# Fitting a minibinder to a YbjN domain

How can a small protein cover a patch of greasy side chains while also satisfying the charged and polar groups around it? That was the problem posed by a YbjN domain-containing protein from Enterobacterales, where strands bearing methionine, leucine and valine lie among largely polar loops. All the structures and outcomes here were predicted by computation, and none came from an experiment.

The target sequence: MDIINKKTTLDDIKKFLSENGYECDEVVENRLIFTIKGVKSSAAMMPSGNILFMITLQLKDGLNEYEVLKKVNEINFQIISGNLSVKDGVAMFCYTLIRPYGMGAKSFKEFVDYHTFTMSYIVEELGLSEITK

The starting 87-residue minibinder: SEPYRLTPRTRRILERALRRLGDEHPELRRVLERILRADDEDPALLDNFIIEVQDSDDEDSESVSSGGNIIVIRLPGVIVIIIIDNQ

Each variant made substitutions in the binder and was compared with the best design so far.

## Arg5 to Lys, Glu52 to Gln, Ile79 to Phe

This variant was a poorer predicted binder. On the binder's first strand, neutral Gln52 kept a hydrogen bond to target Thr56 but gave up the salt bridge to target Arg31. On the fourth strand, Phe79 added contact with target Val90 while the binder's Ile81 lost it. Loop position 5 stayed peripheral.

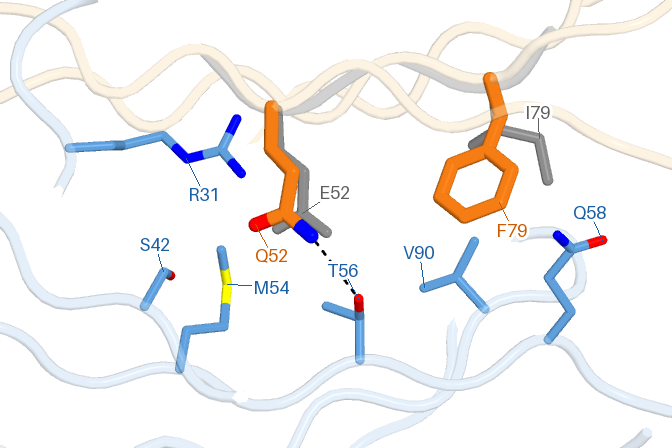
Glu52 to Gln and Ile79 to Phe near target Arg31, Thr56 and Val90, with old side chains gray, new ones orange and target residues blue. These views use one predicted model apiece and draw its polar contacts as dashes; the description keeps to bonds found in a majority of the models.

## Tyr4 to His, Ile50 to Arg, Ile83 to Leu

These substitutions were expected to give a weaker binder. On the first strand, Arg50 hydrogen-bonded to target Ser42, but brought a charge into a largely nonpolar patch and lost isoleucine's contacts with target Arg31, Met46 and Leu52. Leu83 let go of target Leu52 and Met92, and His4 only grazed the target. Thinner packing was a plausible cause.

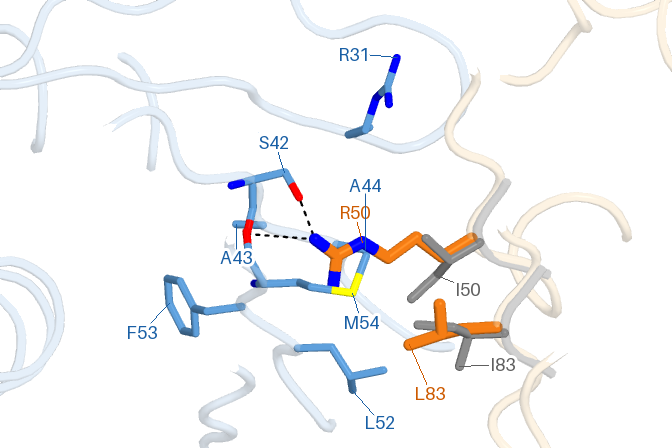
Ile50 to Arg and Ile83 to Leu near target Ser42, Ala44, Leu52 and Met54.

## Ile51 to Trp, Gln54 to Asn, Ser56 to Asn

The result was a far poorer predicted binder, with no reliable docked structure. Gln54, on the first strand, had hydrogen-bonded to target Thr56 and Gln58, which a shorter amide might not reach. The other two residues had scarcely met the target, though tryptophan's bulk could have interfered.

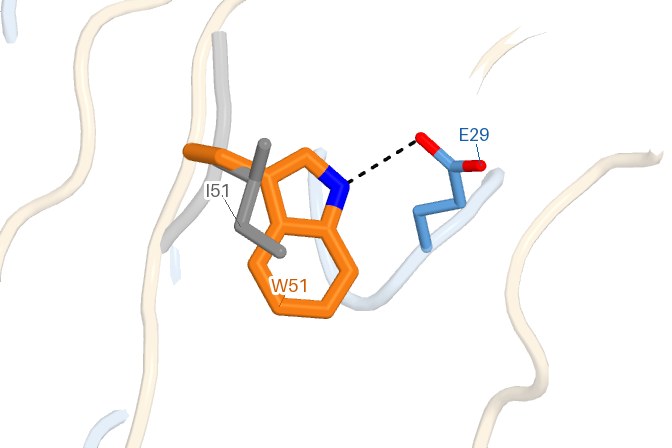
Ile51 to Trp near target Glu29.

## Leu6 to Gln, Asp55 to Glu, Gly67 to Leu

A much weaker binder was expected, and its placement was uncertain. Asp55 had bonded to target Gln58 through its backbone, while Leu6 and Gly67 made only glancing contact. Those interactions did not explain so large a loss.

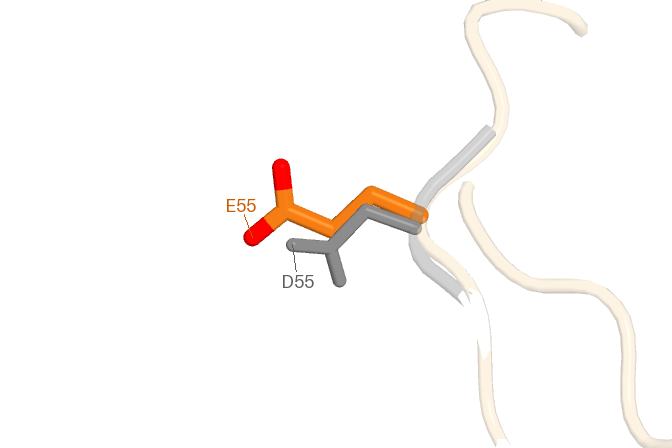
Asp55 to Glu, with no target residue close enough to be drawn.

## Ile50 to Tyr

Tyrosine made a better predicted binder and was carried forward. The ring kept contact with target Arg31 and Leu52, and traded Ala44 and Met46 for Ser42 and Met54. A broad, uncharged side chain with a polar tip seemed to suit this mixed surface. The gain came even though the binder's Glu52 lost its salt bridge.

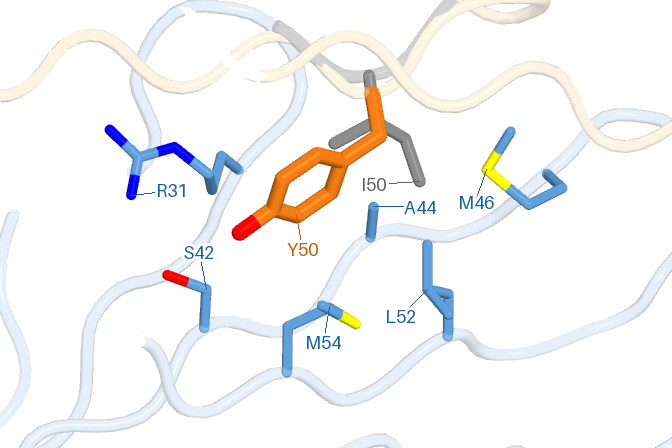
Ile50 to Tyr among target Arg31, Ser42, Leu52 and Met54.

## Asp85 to Gln

Predicted binding was essentially unchanged, so aspartate stayed. In the binder's tail, glutamine still lay against target Met46 and hydrogen-bonded to target Ser48, but dropped the bond to target Asn50. A negative charge appeared unnecessary here.

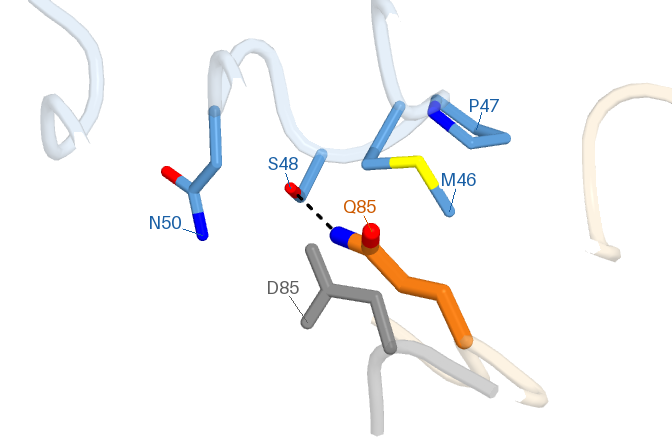
Asp85 to Gln beside target Met46, Ser48 and Asn50.

## Tyr50 to Phe

Removing the hydroxyl gave a poorer predicted binder. The ring gained target Ala44 but lost target Leu52. No hydrogen bond had been assigned to that hydroxyl, so its value may have lain in how it seated the ring.

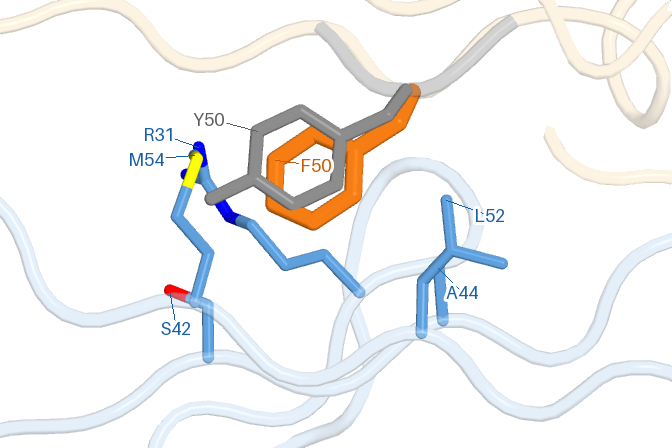
Tyr50 to Phe near target Ser42, Ala44 and Leu52.

## Tyr4 to Arg, Gln54 to His, Val72 to Ile

This trio was expected to make a stronger binder, and all three were kept. In the opening loop, Arg4 gave up tyrosine's packing on target Glu29 and Asn30, but formed a salt bridge with target Asp11 and a hydrogen bond to the backbone of target Val27. His54 rested on target Thr56, replacing glutamine's hydrogen bonds with packing. On the third strand, Ile72 shifted from target Asp88 to Lys87. The credit could not be divided.

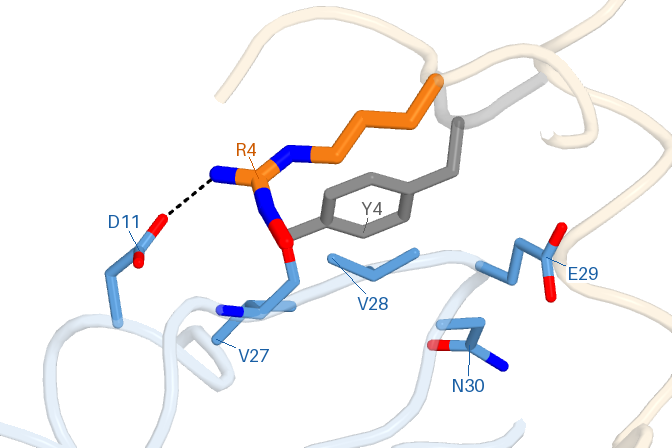
Tyr4 to Arg near target Asp11, Val27 and Glu29.

## Asp47 to Ser, Val78 to Gly, Gln87 to Phe

Here the predicted binder was far poorer, and no dependable complex emerged. Helical Asp47 had made a backbone hydrogen bond to target Asn30, and terminal Gln87 had touched target Ser48. Val78 had no consistent target contact, but glycine favors strands poorly and may have loosened the fold.

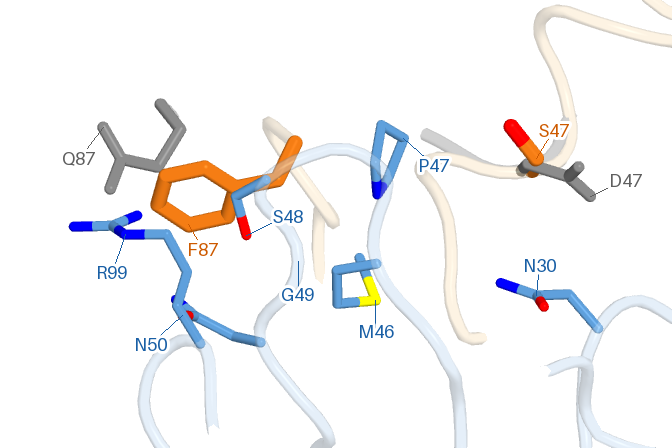
Gln87 to Phe and Asp47 to Ser, overlaid on the earlier design's pose near target Asn30 and Ser48.

## Asp85 to Gln, in the Arg4 background

The variant was expected to be neither a stronger nor a weaker binder, and was not kept. Glutamine again held target Met46 and Ser48 and lost Asn50, this time also touching target Pro47.

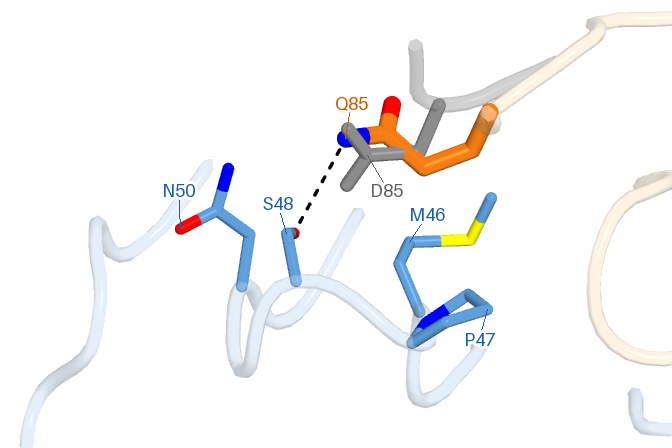
Asp85 to Gln near target Met46, Pro47, Ser48 and Asn50.

## Ile79 to Glu

This single substitution produced a much poorer predicted binder. Isoleucine had packed against target Gln58 and Val90. Glutamate hydrogen-bonded to Gln58 but abandoned Val90, and the binder's Asp55 lost its backbone bond to Gln58. The new hydrogen bond probably could not repay the cost of putting a charge where hydrocarbon had fitted.

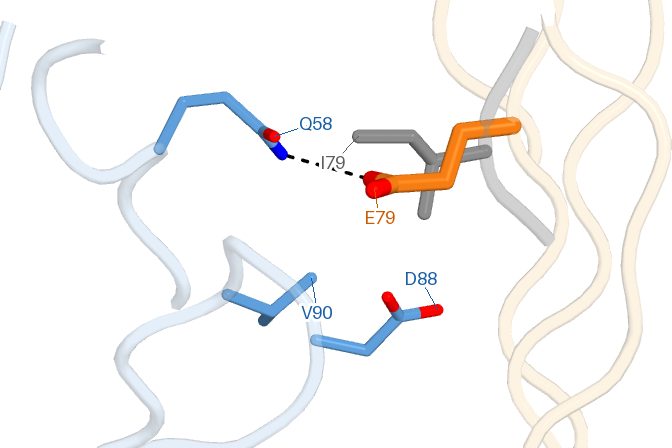
Ile79 to Glu near target Gln58, Asp88 and Val90.

## Arg4 to Asn, Ile51 to Leu, Ser63 to His

Together these gave a better predicted binder, which became the best design so far. Asn4 surrendered the salt bridge to target Asp11, but the binder's neighboring Pro3 gained backbone-to-backbone hydrogen bonds with target Glu29 and Asn30. Leu51 added a backbone bond to target Arg31. On the second strand, His63 packed against and hydrogen-bonded to target Asp88, which serine had hardly reached. Collectively, these contacts apparently outweighed the lost ion pair.

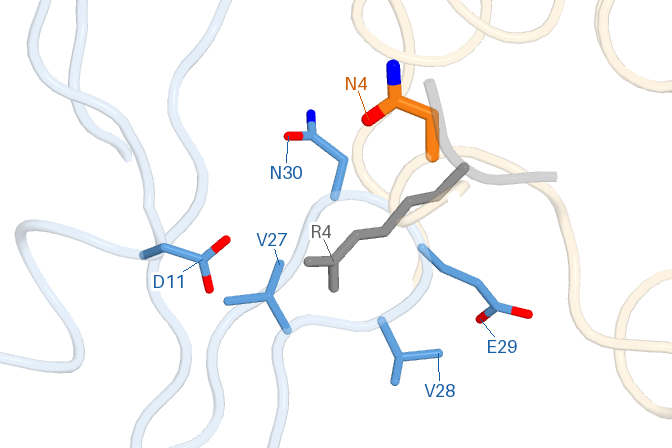
Arg4 to Asn near target Asp11, Glu29 and Asn30.

## Asp47 to Trp, Asp55 to Glu, Ile79 to Glu

This combination was expected to be a far weaker binder and found no convincing position on the target. Asp47 had only skirted the surface, and Asp55 had bonded through its backbone. Glu79, already damaging alone, was the likeliest culprit.

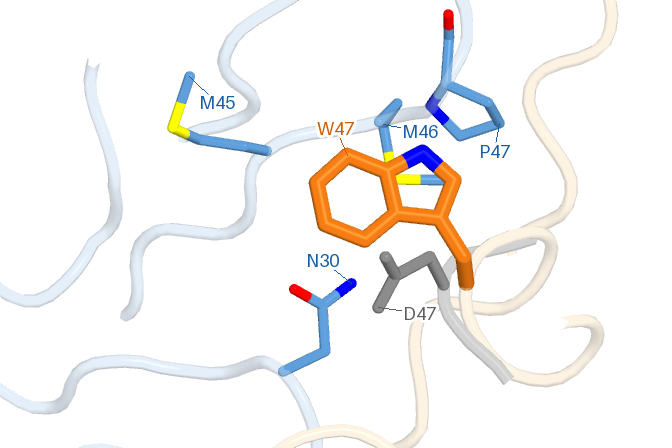
Asp47 to Trp near target Asn30, Met46 and Pro47.

## Leu51 to Trp, Asp57 to Trp, Ser65 to Arg

A far poorer predicted binder resulted, with its docking unresolved. Tryptophan could not preserve the salt bridge from loop residue Asp57 to target Lys133. Ser65 had fitted against target Lys87 and Asp88, hydrogen-bonding to the latter, so arginine may have been crowded or repelled by the lysine. Trp51 added bulk beside a backbone bond.

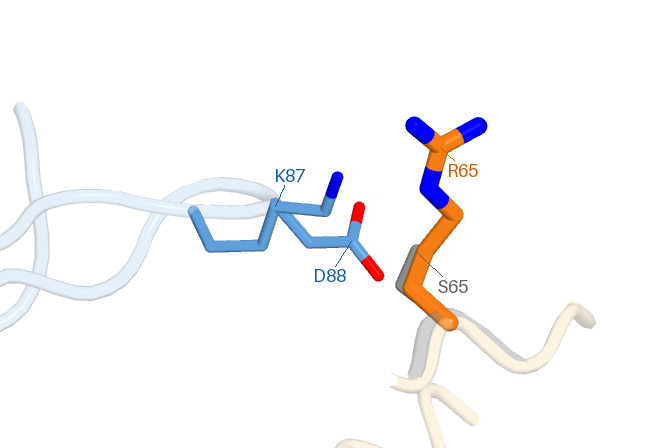
Ser65 to Arg, overlaid on the earlier design's pose beside target Lys87 and Asp88.

## Tyr50 to Gly

With glycine, a much weaker binder was expected, and the complex could not be modelled reliably. Tyrosine had by then spanned target Arg31, Ser42, Ala44, Met46, Leu52 and Met54. Removing it presumably emptied the center of the interface and may also have destabilized the strand.

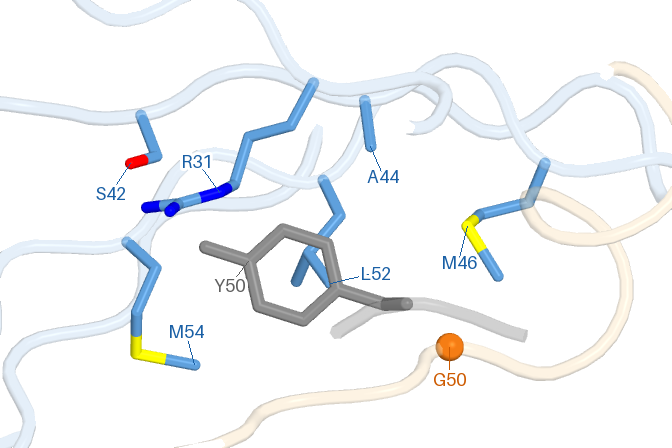
Tyr50 to Gly, overlaid on the earlier design's pose among target Arg31, Ala44, Leu52 and Met54.

## Leu6 to Tyr, Glu52 to Gly, Ile72 to Arg

This variant was a much poorer predicted binder, lacking any trustworthy placement. Glycine removed a side chain that had engaged target Arg31 and Thr56. Arg72 introduced a positive charge where isoleucine had packed on target Lys87, Asp88 and Val90. Either could have hurt, whereas Leu6 had been marginal.

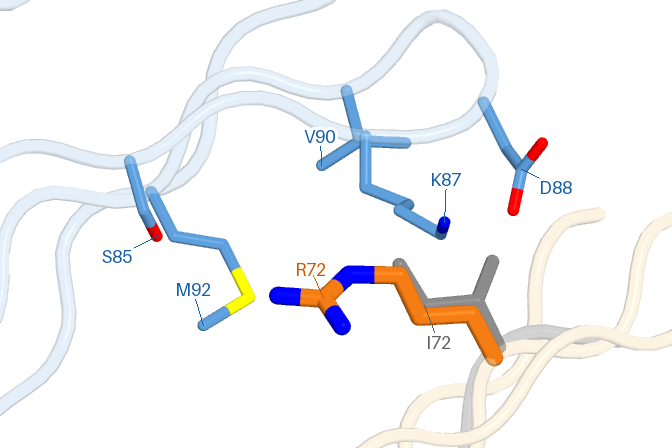
Ile72 to Arg near target Lys87, Asp88 and Val90.

## Arg5 to His, Glu52 to Asp, Ile72 to Met

These substitutions were expected to yield a far weaker binder. The shorter Asp52 formed a salt bridge with target Arg31 but lost the hydrogen bond to target Thr56. Met72 moved from target Lys87 and Asp88 toward Met92. His5 remained peripheral, but the binder's Pro3 lost its backbone bonds. Again, a salt bridge did not guarantee a predicted gain.

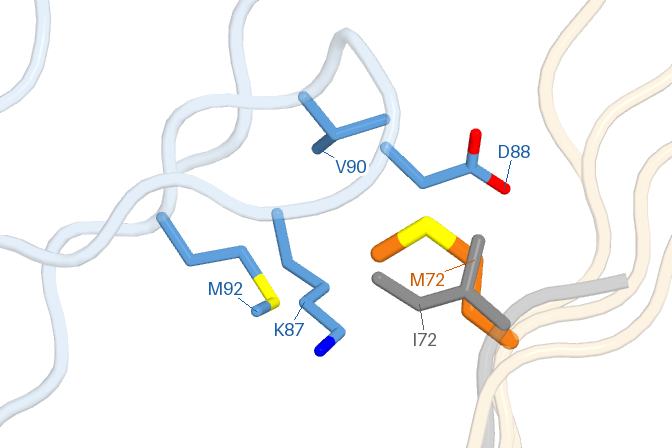
Ile72 to Met near target Lys87, Asp88, Val90 and Met92.

## Tyr50 to Ile, Leu51 to Ile, His54 to Gln

Restoring these starting residues made a poorer predicted binder. Ile50 no longer reached target Ser42 or Met54, and Ile51 lost the backbone bond to target Arg31. Gln54 recovered its hydrogen bonds to target Thr56 and Gln58, apparently without compensating. The loss agreed with tyrosine's earlier advantage over isoleucine.

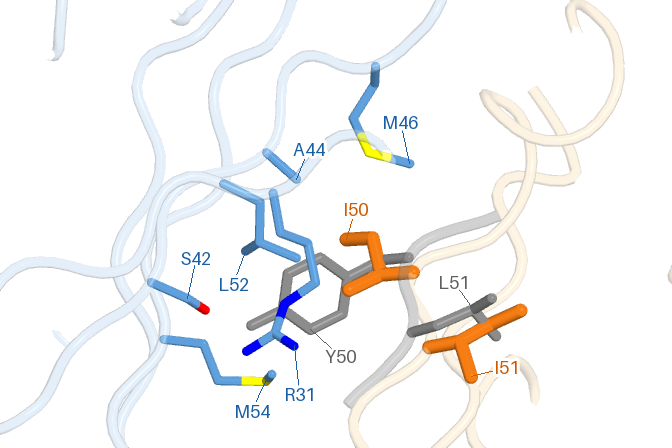
Tyr50 to Ile and Leu51 to Ile near target Arg31, Ser42 and Met54.

## Leu51 to Asn, Arg74 to Tyr, Ile79 to Val

The outcome was a far poorer predicted binder with no well-defined binding mode. On the third strand, Arg74 had packed on target Asp88 and hydrogen-bonded to its backbone, an arrangement tyrosine might not reproduce. Val79 offered less hydrocarbon to target Val90, and Asn51 may have disturbed the backbone bond to target Arg31.

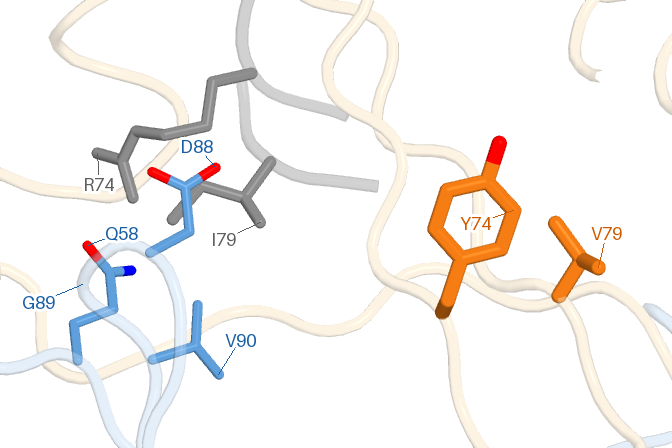
Arg74 to Tyr and Ile79 to Val, overlaid on the earlier design's pose near target Gln58, Asp88 and Val90.

## What this target wants from a binder

The best design overall carried Asn4, Tyr50, Leu51, His54, His63 and Ile72. It was a far better predicted binder than the start, with a confidently modelled interface.

Its sequence: SEPNRLTPRTRRILERALRRLGDEHPELRRVLERILRADDEDPALLDNFYLEVHDSDDEDSEHVSSGGNIIIIRLPGVIVIIIIDNQ

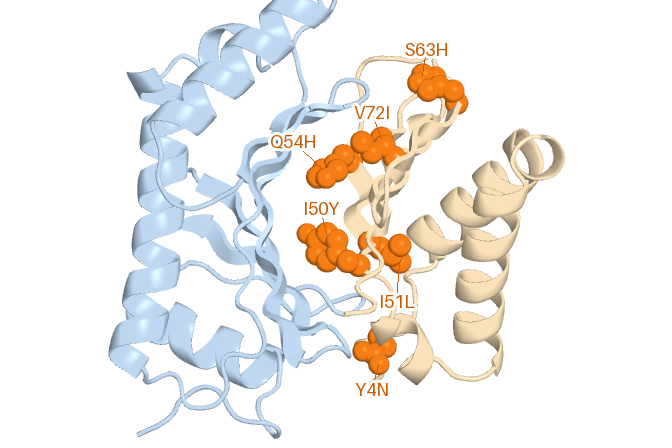
The final complex, with the target pale blue, the binder pale orange and side chains that differ from the start as orange spheres.

The predictions favored a nonpolar center. The clearest evidence supported tyrosine at binder position 50, over isoleucine, phenylalanine or glycine, and isoleucine rather than glutamate at 79. The binder's Ile70, Ile72, Ile81 and Ile83 completed the packing on target Leu52, Val90 and Met92.

Around that center, the favored design used polar contacts, although their individual worth was not isolated. Its Pro3 and Leu51 made backbone bonds to the target loop from Glu29 to Arg31, and its Thr7 and Thr10 also bonded to Glu29. Its His63, Ser65 and Arg74 donated hydrogen bonds to target Asp88, its Glu52 reached target Thr56, and its Asp57 paired with target Lys133. Binder position 85 accepted either aspartate or glutamine.

The predictions argued against charges in the nonpolar center, glycine in the binder's strands, and pursuing a salt bridge at the expense of packing or backbone hydrogen bonds.